# Designing a minibinder around a tryptophan on a Streptomyces protein

A tryptophan in a loop is the landmark of this binding site, which it shares with tyrosines, prolines and a few charged residues. The target is a secreted protein from Streptomyces, and its partner is a 64-residue minibinder. Every structure here is computer-generated, and every effect on binding is predicted from those structures rather than measured.

Target sequence: MRKRIGLLAAAGALALVGATAPTAAADGHGKGYYGVWASNVNVREVYPDACWNYPSPTNCPGILGQVSAPTQVFVRCQFAGQPVGGNPYWVVVEVPGWTHYGVMASYYIDNRTNWIDGVPTECVWAGG

Starting binder: RKKRALAGLYDDMSGEEQRAGARFLRDSWRNLPPEMADLSGEEMDELHVALMAVFREIWRRLSQ

The two are predicted to dock like this:
Amino acid sequence: MRKRIGLLAAAGALALVGATAPTAAADGHGKGYYGVWASNVNVREVYPDACWNYPSPTNCPGILGQVSAPTQVFVRCQFAGQPVGGNPYWVVVEVPGWTHYGVMASYYIDNRTNWIDGVPTECVWAGG
Amino acid sequence: RKKRALAGLYDDMSGEEQRAGARFLRDSWRNLPPEMADLSGEEMDELHVALMAVFREIWRRLSQ
């Protein structure tokens, strides 16, 4: 099934994607800067282990600050937690001018899909 | 504003089921074959729906 779907890029997706869907390229560009589309979005401390294991407003009670459009944030990794706006993913972000990374709901990242292409699930650096 | 591929998926799940589901997803993604590392965000969202369907059937059986 999965390999046929990937190879079905030949049958349906490749034929259509070439013309209509930059989905493979336009739905994210790996670790890097992404826009925020809302105002006063909380960026939270990832201090308690519960926050790391399942991010949510309850599990991540510490707030480092807020970000608002048109701020760009560096998105380092993504993983599932409590859904916000129907999007279950949370992202670890580095905000320009801040001294600490934080976590925020991916719902507020300006990206077409919930999952952000090329952003890993594993946060590489030890602070995570 | 975001695509709604996952809309409603979690609406009737308890917090316990959601946390267990998140663990199931994380474990599943860690075990994906290397060729699945190239899936688009849209394909990953569709995979999410499929994996949660499997998880929820298992959860339902174990909760009886």

The binder's opening loop runs past target R112 and rests on target P83 and P88. Helix 1 lies against target Y54, while helices 1 and 3 both meet target Y89 and that tryptophan, W115. Each step makes substitutions in the parent sequence, meaning the best binder so far.

## Step 1: L6→I + Y10→W

What would you expect L6→I + Y10→W to do to binding strength, if anything?

Result: Probably weaken it, according to the prediction.

In the parent's opening loop, L6 rests against target P88, Y89 and N114, and Y10 against target P83 and P88. The variant cannot be placed reliably. An earlier branch or a larger ring may fit these prolines poorly, but the two effects cannot be separated.

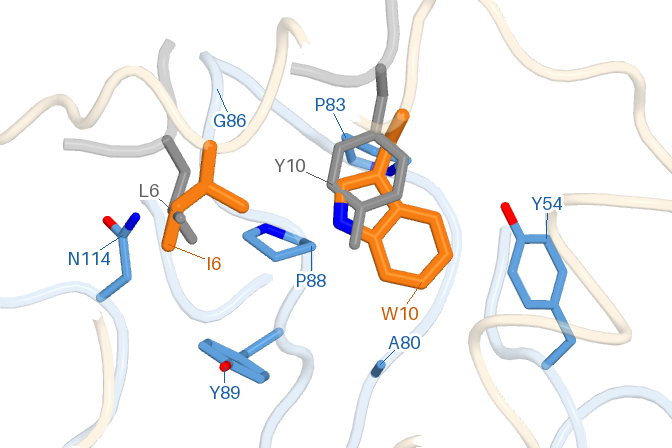
L6→I + Y10→W near target P83, P88 and Y89, with old side chains gray, new ones orange and target residues blue. Throughout, dashed lines are the polar contacts of just the one model drawn; the discussion ignores those that don't recur across predictions.

## Step 2: A7→H + G41→H

For binding, is A7→H + G41→H an improvement or a regression?

Result: A predicted regression.

Both are small loop residues at the margin: A7 grazes target G86, and G41 brushes target D27, T113, W115 and D117. With histidines there, no convincing binding arrangement emerges, perhaps because one or both sites lack room for a ring.

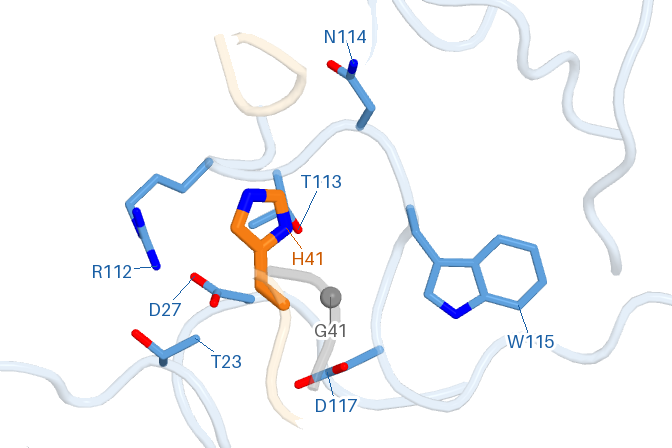
G41→H, overlaid on the parent's pose, near target T113, W115 and D117.

## Step 3: R1→H + K2→Q + D45→N

Quick check on R1→H + K2→Q + D45→N: gain, loss or wash?

Result: A computed loss.

At the binder's tip, R1 lies against target W37 and forms a salt bridge with target D110, while K2 hydrogen-bonds to the target backbone at S106, I109 and N111. D45 in helix 3 bonds to the backbone of target N114 and W115. Removing their charges could weaken these links, though the variant's placement is too uncertain to tell.

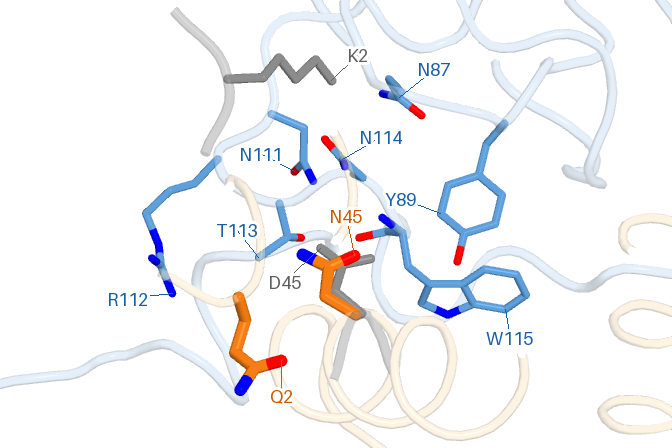
K2→Q + D45→N, overlaid on the parent's pose, near target N111, N114 and W115.

## Step 4: Q18→H + R19→N

Does Q18→H + R19→N compromise recognition of the target?

Result: Yes, predicted recognition suffers.

These helix 1 neighbours share target Y54: Q18 hydrogen-bonds to it and R19 lies against it. The variant has no dependable pose. Asparagine may be too short to cover the ring, and histidine may not reproduce glutamine's bond.

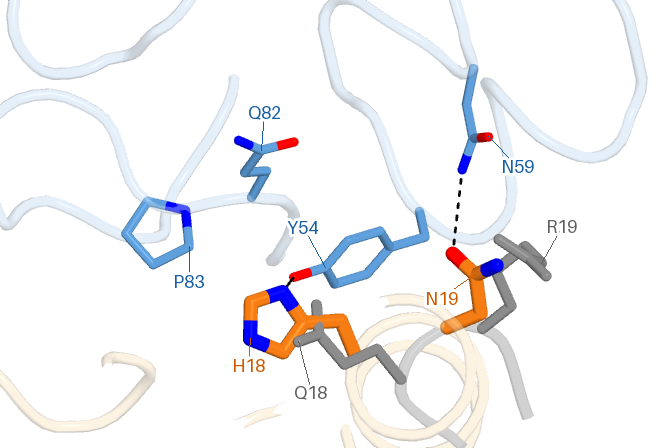
Q18→H + R19→N near target Y54, Q82 and P83.

## Step 5: K3→A + W29→I + V54→R

What should K3→A + W29→I + V54→R do to binding strength?

Result: Probably strengthen it, by the prediction. All three substitutions enter the parent sequence.

K3 shares a backbone hydrogen bond with target R112 but also brings two positive charges together. Alanine gives up both, only skimming that loop. In helix 1, I29 keeps tryptophan's contact with target W115 and loses target Y89. Binder position 54, in helix 3, has no lasting contact either way. Elsewhere, Q18 now meets target P83 and R26 leans on target N53. Relieved repulsion is plausible, but no substitution is isolated.

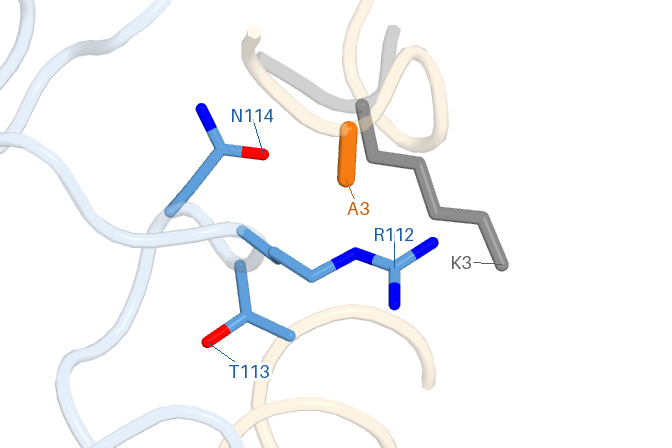
K3→A beside target R112, T113 and N114.

## Step 6: A3→L + E42→L

Is A3→L + E42→L an improvement or a regression over the parent sequence?

Result: A large regression in predicted binding.

A3 only skims target R112, T113 and N114, and E42 in helix 3 grazes target T113. The double leucine variant finds no clear placement. This polar loop may be a poor home for greasy side chains.

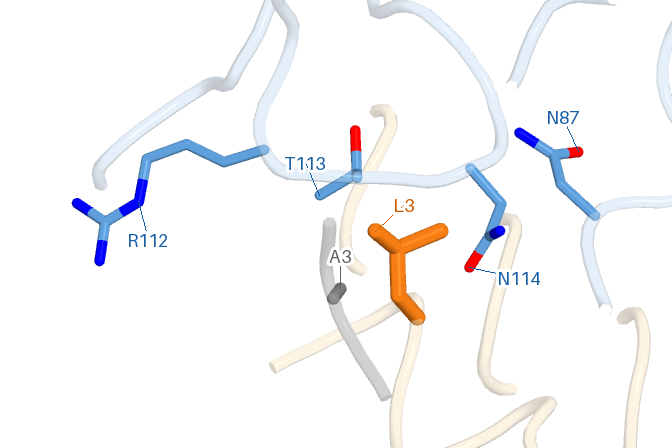
A3→L, overlaid on the parent's pose, beside target R112, T113 and N114.

## Step 7: L6→A + Y10→L + M44→Y

Gain, loss or wash for L6→A + Y10→L + M44→Y?

Result: A large predicted loss.

Between them, L6 and Y10 cover target P83, P88 and N114, while M44 in helix 3 presses against target W115. No reliable complex emerges. The smaller loop residues may leave the prolines uncovered, or a rigid tyrosine may not fit where flexible methionine does.

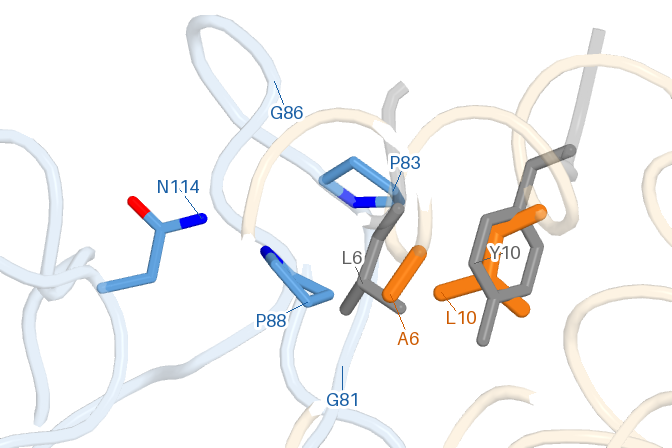
L6→A + Y10→L near target P83, P88 and N114.

## Step 8: Y10→A + R19→E + D38→G

Does Y10→A + R19→E + D38→G compromise recognition?

Result: Yes, severely, in the prediction.

The substitutions remove the ring lying on target P83 and P88 and reverse the charge beside target Y54. D38 has no steady target partner, although glycine could loosen helix 2. Any of these might explain why the pose becomes uncertain.

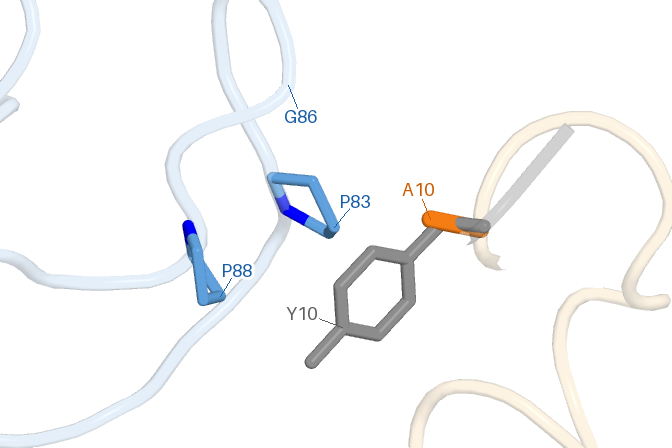
Y10→A, overlaid on the parent's pose, near target P83, G86 and P88.

## Step 9: R1→T + E43→Y + H48→M

How would you expect R1→T + E43→Y + H48→M to affect binding?

Result: It is predicted to weaken greatly.

H48 in helix 3 sits against target P88 and Y89 and hydrogen-bonds to the latter, a bond methionine is ill-equipped to replace. R1 touches target W37, while E43 has no regular contact. Losing the histidine is a reasonable suspect, but there is no trustworthy pose to check.

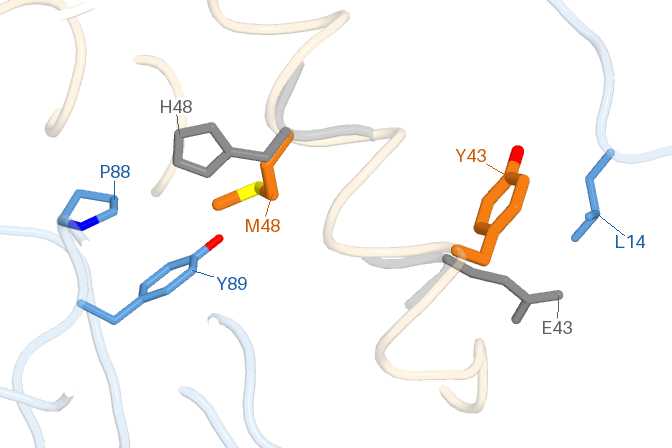
E43→Y + H48→M, overlaid on the parent's pose, with target L14, P88 and Y89.

## Step 10: A3→K + L6→F + Y10→F

Is A3→K + L6→F + Y10→F an improvement or a regression?

Result: An improvement in predicted binding, and the new parent sequence.

The opening loop's contacts rearrange. Where alanine only skims the surface, K3 hydrogen-bonds to the backbone of target S106 and I109 and lies along target N111, T113 and N114. F6 keeps target P88 and adds a backbone hydrogen bond with target G86. F10 leaves the prolines for target Y54, A80 and G81.

Elsewhere, D45 gains a bond to target Y89, H48 trades target P88 for W115, and the packing that Q18 and R26 acquired in step 5 disappears. Phenylalanine may suit these ring-rich surfaces, though the credit belongs to the trio.

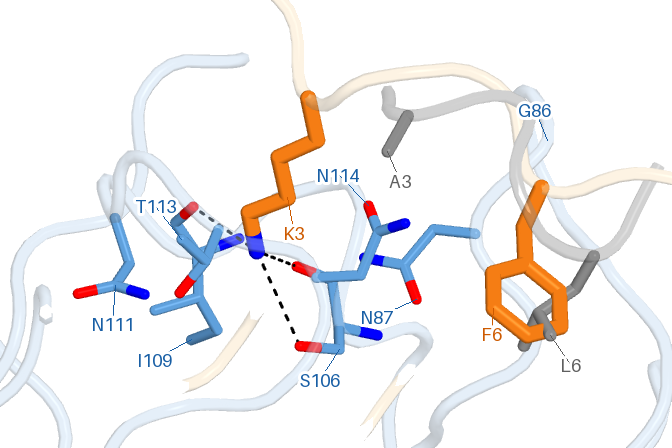
A3→K + L6→F near target G86, S106 and I109, with the old binder overlaid on the new pose.

## Step 11: K3→E + E42→W

Quick check on K3→E + E42→W: gain, loss or wash?

Result: A large computed loss.

Glutamate cannot donate lysine's hydrogen bonds to the backbone of target S106 and I109. Tryptophan adds considerable bulk where E42 only brushes target A25 and T113. The variant has no settled pose, and this pair alone cannot show which change matters.

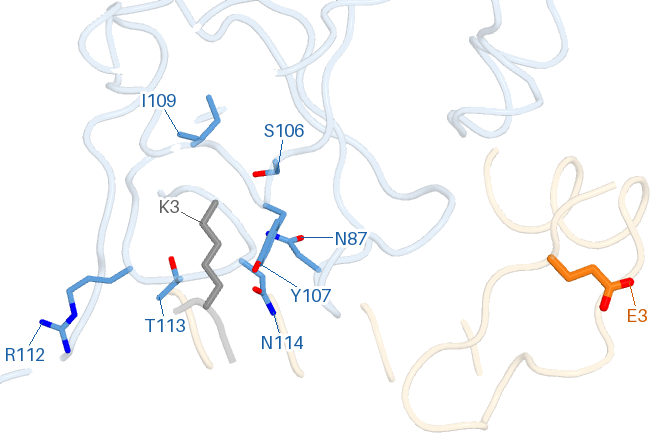
K3→E, overlaid on the parent's pose, near target S106, I109 and R112.

## Step 12: L9→K

Does L9→K compromise recognition of the target?

Result: Yes, predicted recognition falls sharply.

L9, in the opening loop, rests on target P88, and this substitution alone leaves the binder without a reliable placement. A proline ring offers nothing to satisfy a charge, so the contact probably calls for a nonpolar partner.

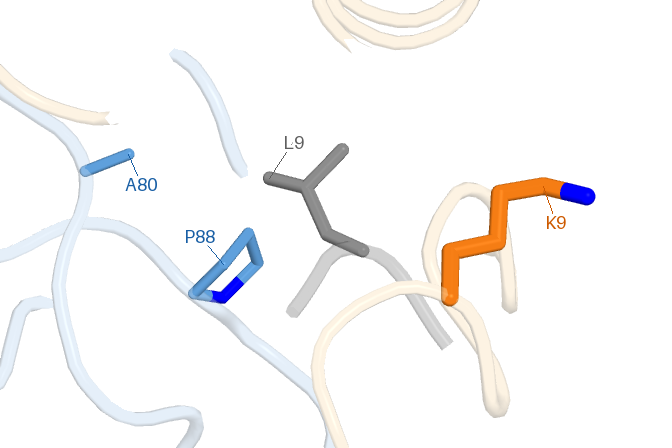
L9→K, overlaid on the parent's pose, near target A80 and P88.

## Step 13: F10→Q + P33→F + L51→E

What would you expect F10→Q + P33→F + L51→E to do to binding?

Result: Probably weaken it a great deal, the prediction says.

Polar glutamine replaces the ring lying against target Y54, A80 and G81, and no clear pose remains. Neither loop residue P33 nor L51 in helix 3 steadily touches the target, but changing them could disturb the binder's own fold.

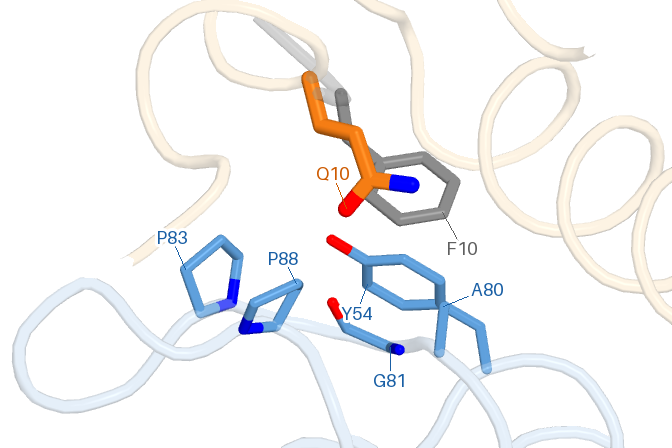
F10→Q, overlaid on the parent's pose, near target Y54, A80 and G81.

## Step 14: K3→A

On its own, is K3→A an improvement or a regression?

Result: A predicted improvement, carried into the parent sequence.

Alanine surrenders lysine's bonds to target S106 and I109 and merely grazes target R112 and N114. Meanwhile, Q18 regains target P83 and R26 settles against target A80. The local contacts do not explain the gain, though removing a positive charge near target R112 may help.

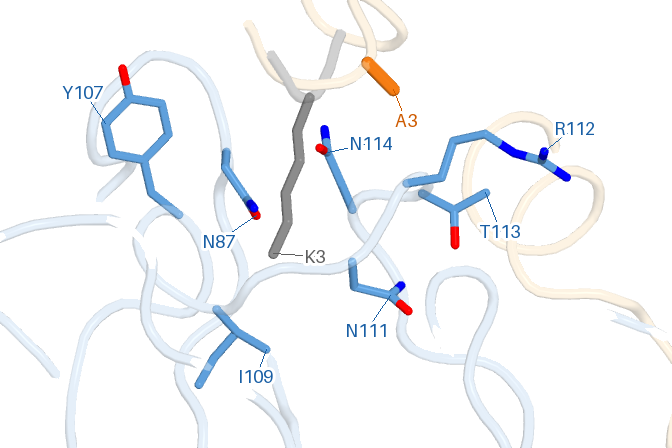
K3→A near target I109, R112 and N114.

## Step 15: R1→E + L25→A

Is R1→E + L25→A a gain, a loss or a wash?

Result: A large loss in modelled binding.

R1 lies against target W37, whereas E1 only brushes target N111 and R112. In helix 1, shortening L25 removes its contact with target A80. Q18, R26 and I29 also lose packing against target P83, A80 and T121 respectively, although R30 gains some against target E122. The pattern suggests that both the tip and helix 1 loosen.

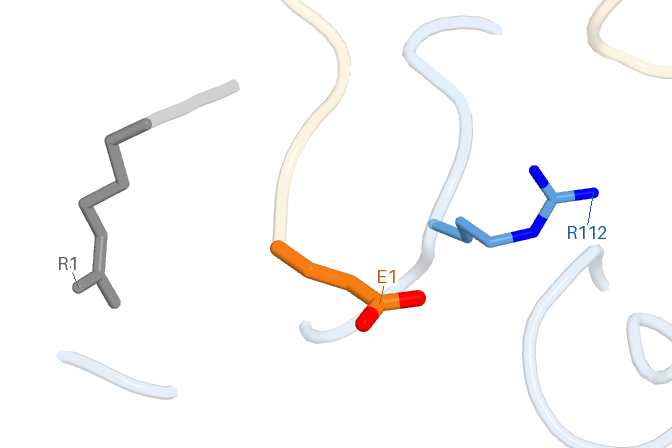
R1→E near target R112, with the old binder overlaid on the new pose.

## Step 16: A3→K + L25→I + R26→Y

Does A3→K + L25→I + R26→Y compromise recognition?

Result: Yes, computed recognition is much poorer.

R26 in helix 1 hydrogen-bonds to the backbone of target W52 and N53 and leans on target F79 and A80. Tyrosine is unlikely to reproduce that network. The variant also reshapes the side chain touching target A80 at position 25 and reverses step 14, so its uncertain pose has several possible causes.

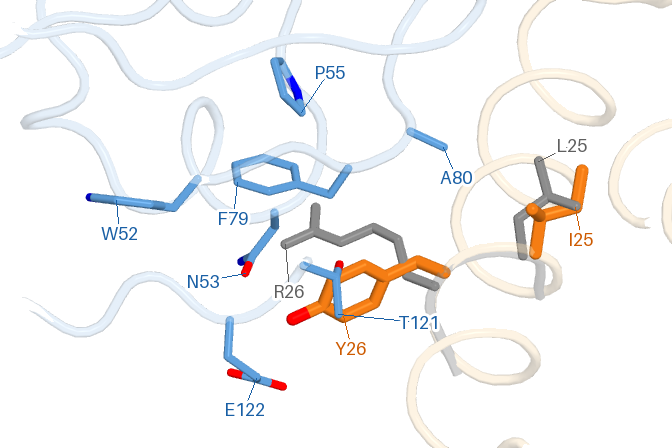
L25→I + R26→Y, overlaid on the parent's pose, near target W52, N53, F79 and A80.

## Step 17: R30→H

What, if anything, should R30→H do to binding strength?

Result: It is expected to weaken it substantially.

R30 reaches from helix 1 to form a salt bridge with target E122. Histidine, shorter and mostly neutral, hardly reaches that glutamate. K2 gains contact with target N111, but apparently not enough to offset the lost charge pair.

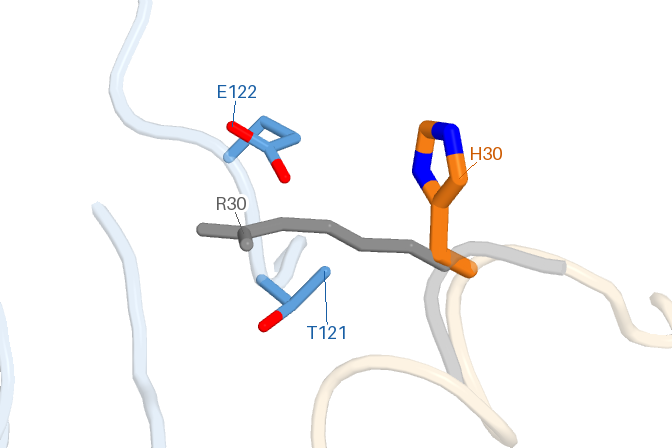
R30→H beside target T121 and E122.

## Step 18: I29→L

Is I29→L an improvement or a regression over the parent sequence?

Result: A large predicted regression.

In this parent, I29 rests on target T121. Leucine has the same size and similar chemistry, yet yields no dependable pose. The position of the branch may matter, but the contacts do not explain so large an effect.

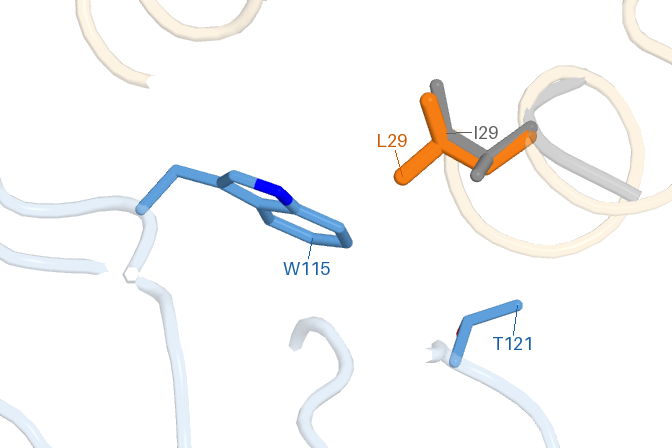
I29→L, overlaid on the parent's pose, near target W115 and T121.

## Step 19: A3→E + S40→R

Quick check on A3→E + S40→R: gain, loss or wash?

Result: A predicted gain, and both substitutions are kept.

Where alanine makes only glancing contact, E3 lies along target R112 and forms a salt bridge with it, while its backbone hydrogen-bonds to target R112 and N114. In the loop before helix 3, R40 rests against target D117, which serine only grazes. K2 and F6 gain target N111 and N114 respectively, L25 shifts from target A80 to Y89, and R26 and I29 lose packing against target A80 and T121.

Both new residues face opposite charges, so either could contribute. E3 also appears in step 11, which suggests that E42→W causes the loss there, unless E3 depends on R40.

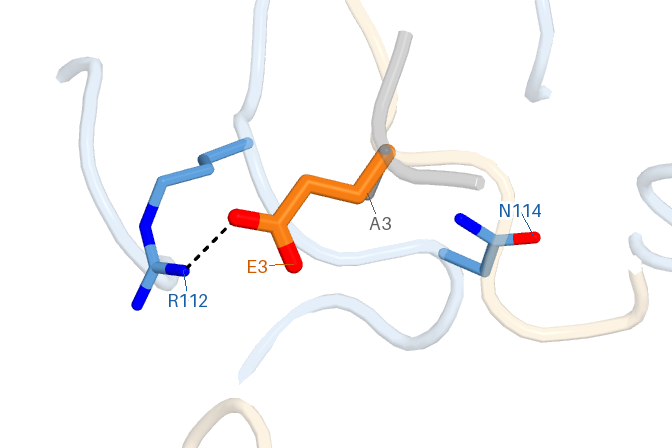
A3→E beside target R112 and N114, with the old binder overlaid on the new pose.

## The best design

Step 19 gives the best design overall, with a confidently modelled interface and far better predicted binding than the start. It carries K3→E + L6→F + Y10→F + W29→I + S40→R + V54→R.

Final binder: RKERAFAGLFDDMSGEEQRAGARFLRDSIRNLPPEMADLRGEEMDELHVALMARFREIWRRLSQ

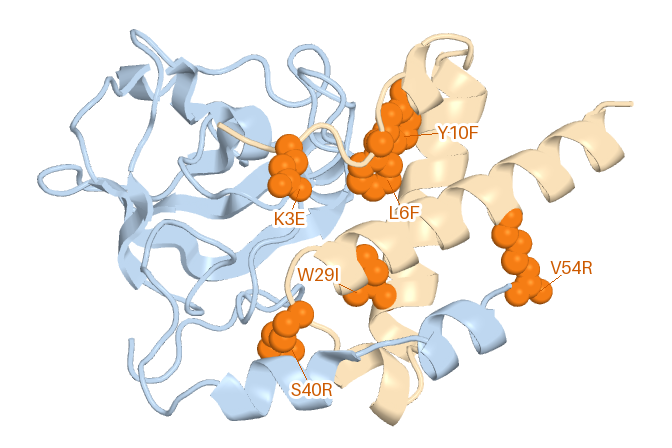
The final complex, with the target pale blue, the binder pale orange and side chains that differ from the start as orange spheres.

## What this target wants from a binder

The predictions favor nonpolar cover for the target's prolines and aromatic rings. Binder F6 and F10 lie over target P83, P88 and Y89, while R19 and A22 meet target Y54. Binder I29, M44 and H48 surround target W115, with H48 also hydrogen-bonding to target Y89.

Around that centre, they favor complementary charges: binder E3 and E42 at target R112, R30 at target E122, and R40 near target D117. Binder K2, R26 and D45 supply hydrogen bonds to the target backbone, and R1 rests on target W37. Most of these roles are inferred from contacts and grouped substitutions.

Single substitutions give the firmest warnings. The predictions disfavor lysine at binder position 9, histidine in place of R30 and even leucine in place of I29, and they prefer alanine to lysine at position 3. More tentatively, they argue against bulky hydrophobic residues at position 42 and against giving up the six-membered aromatic ring at position 10.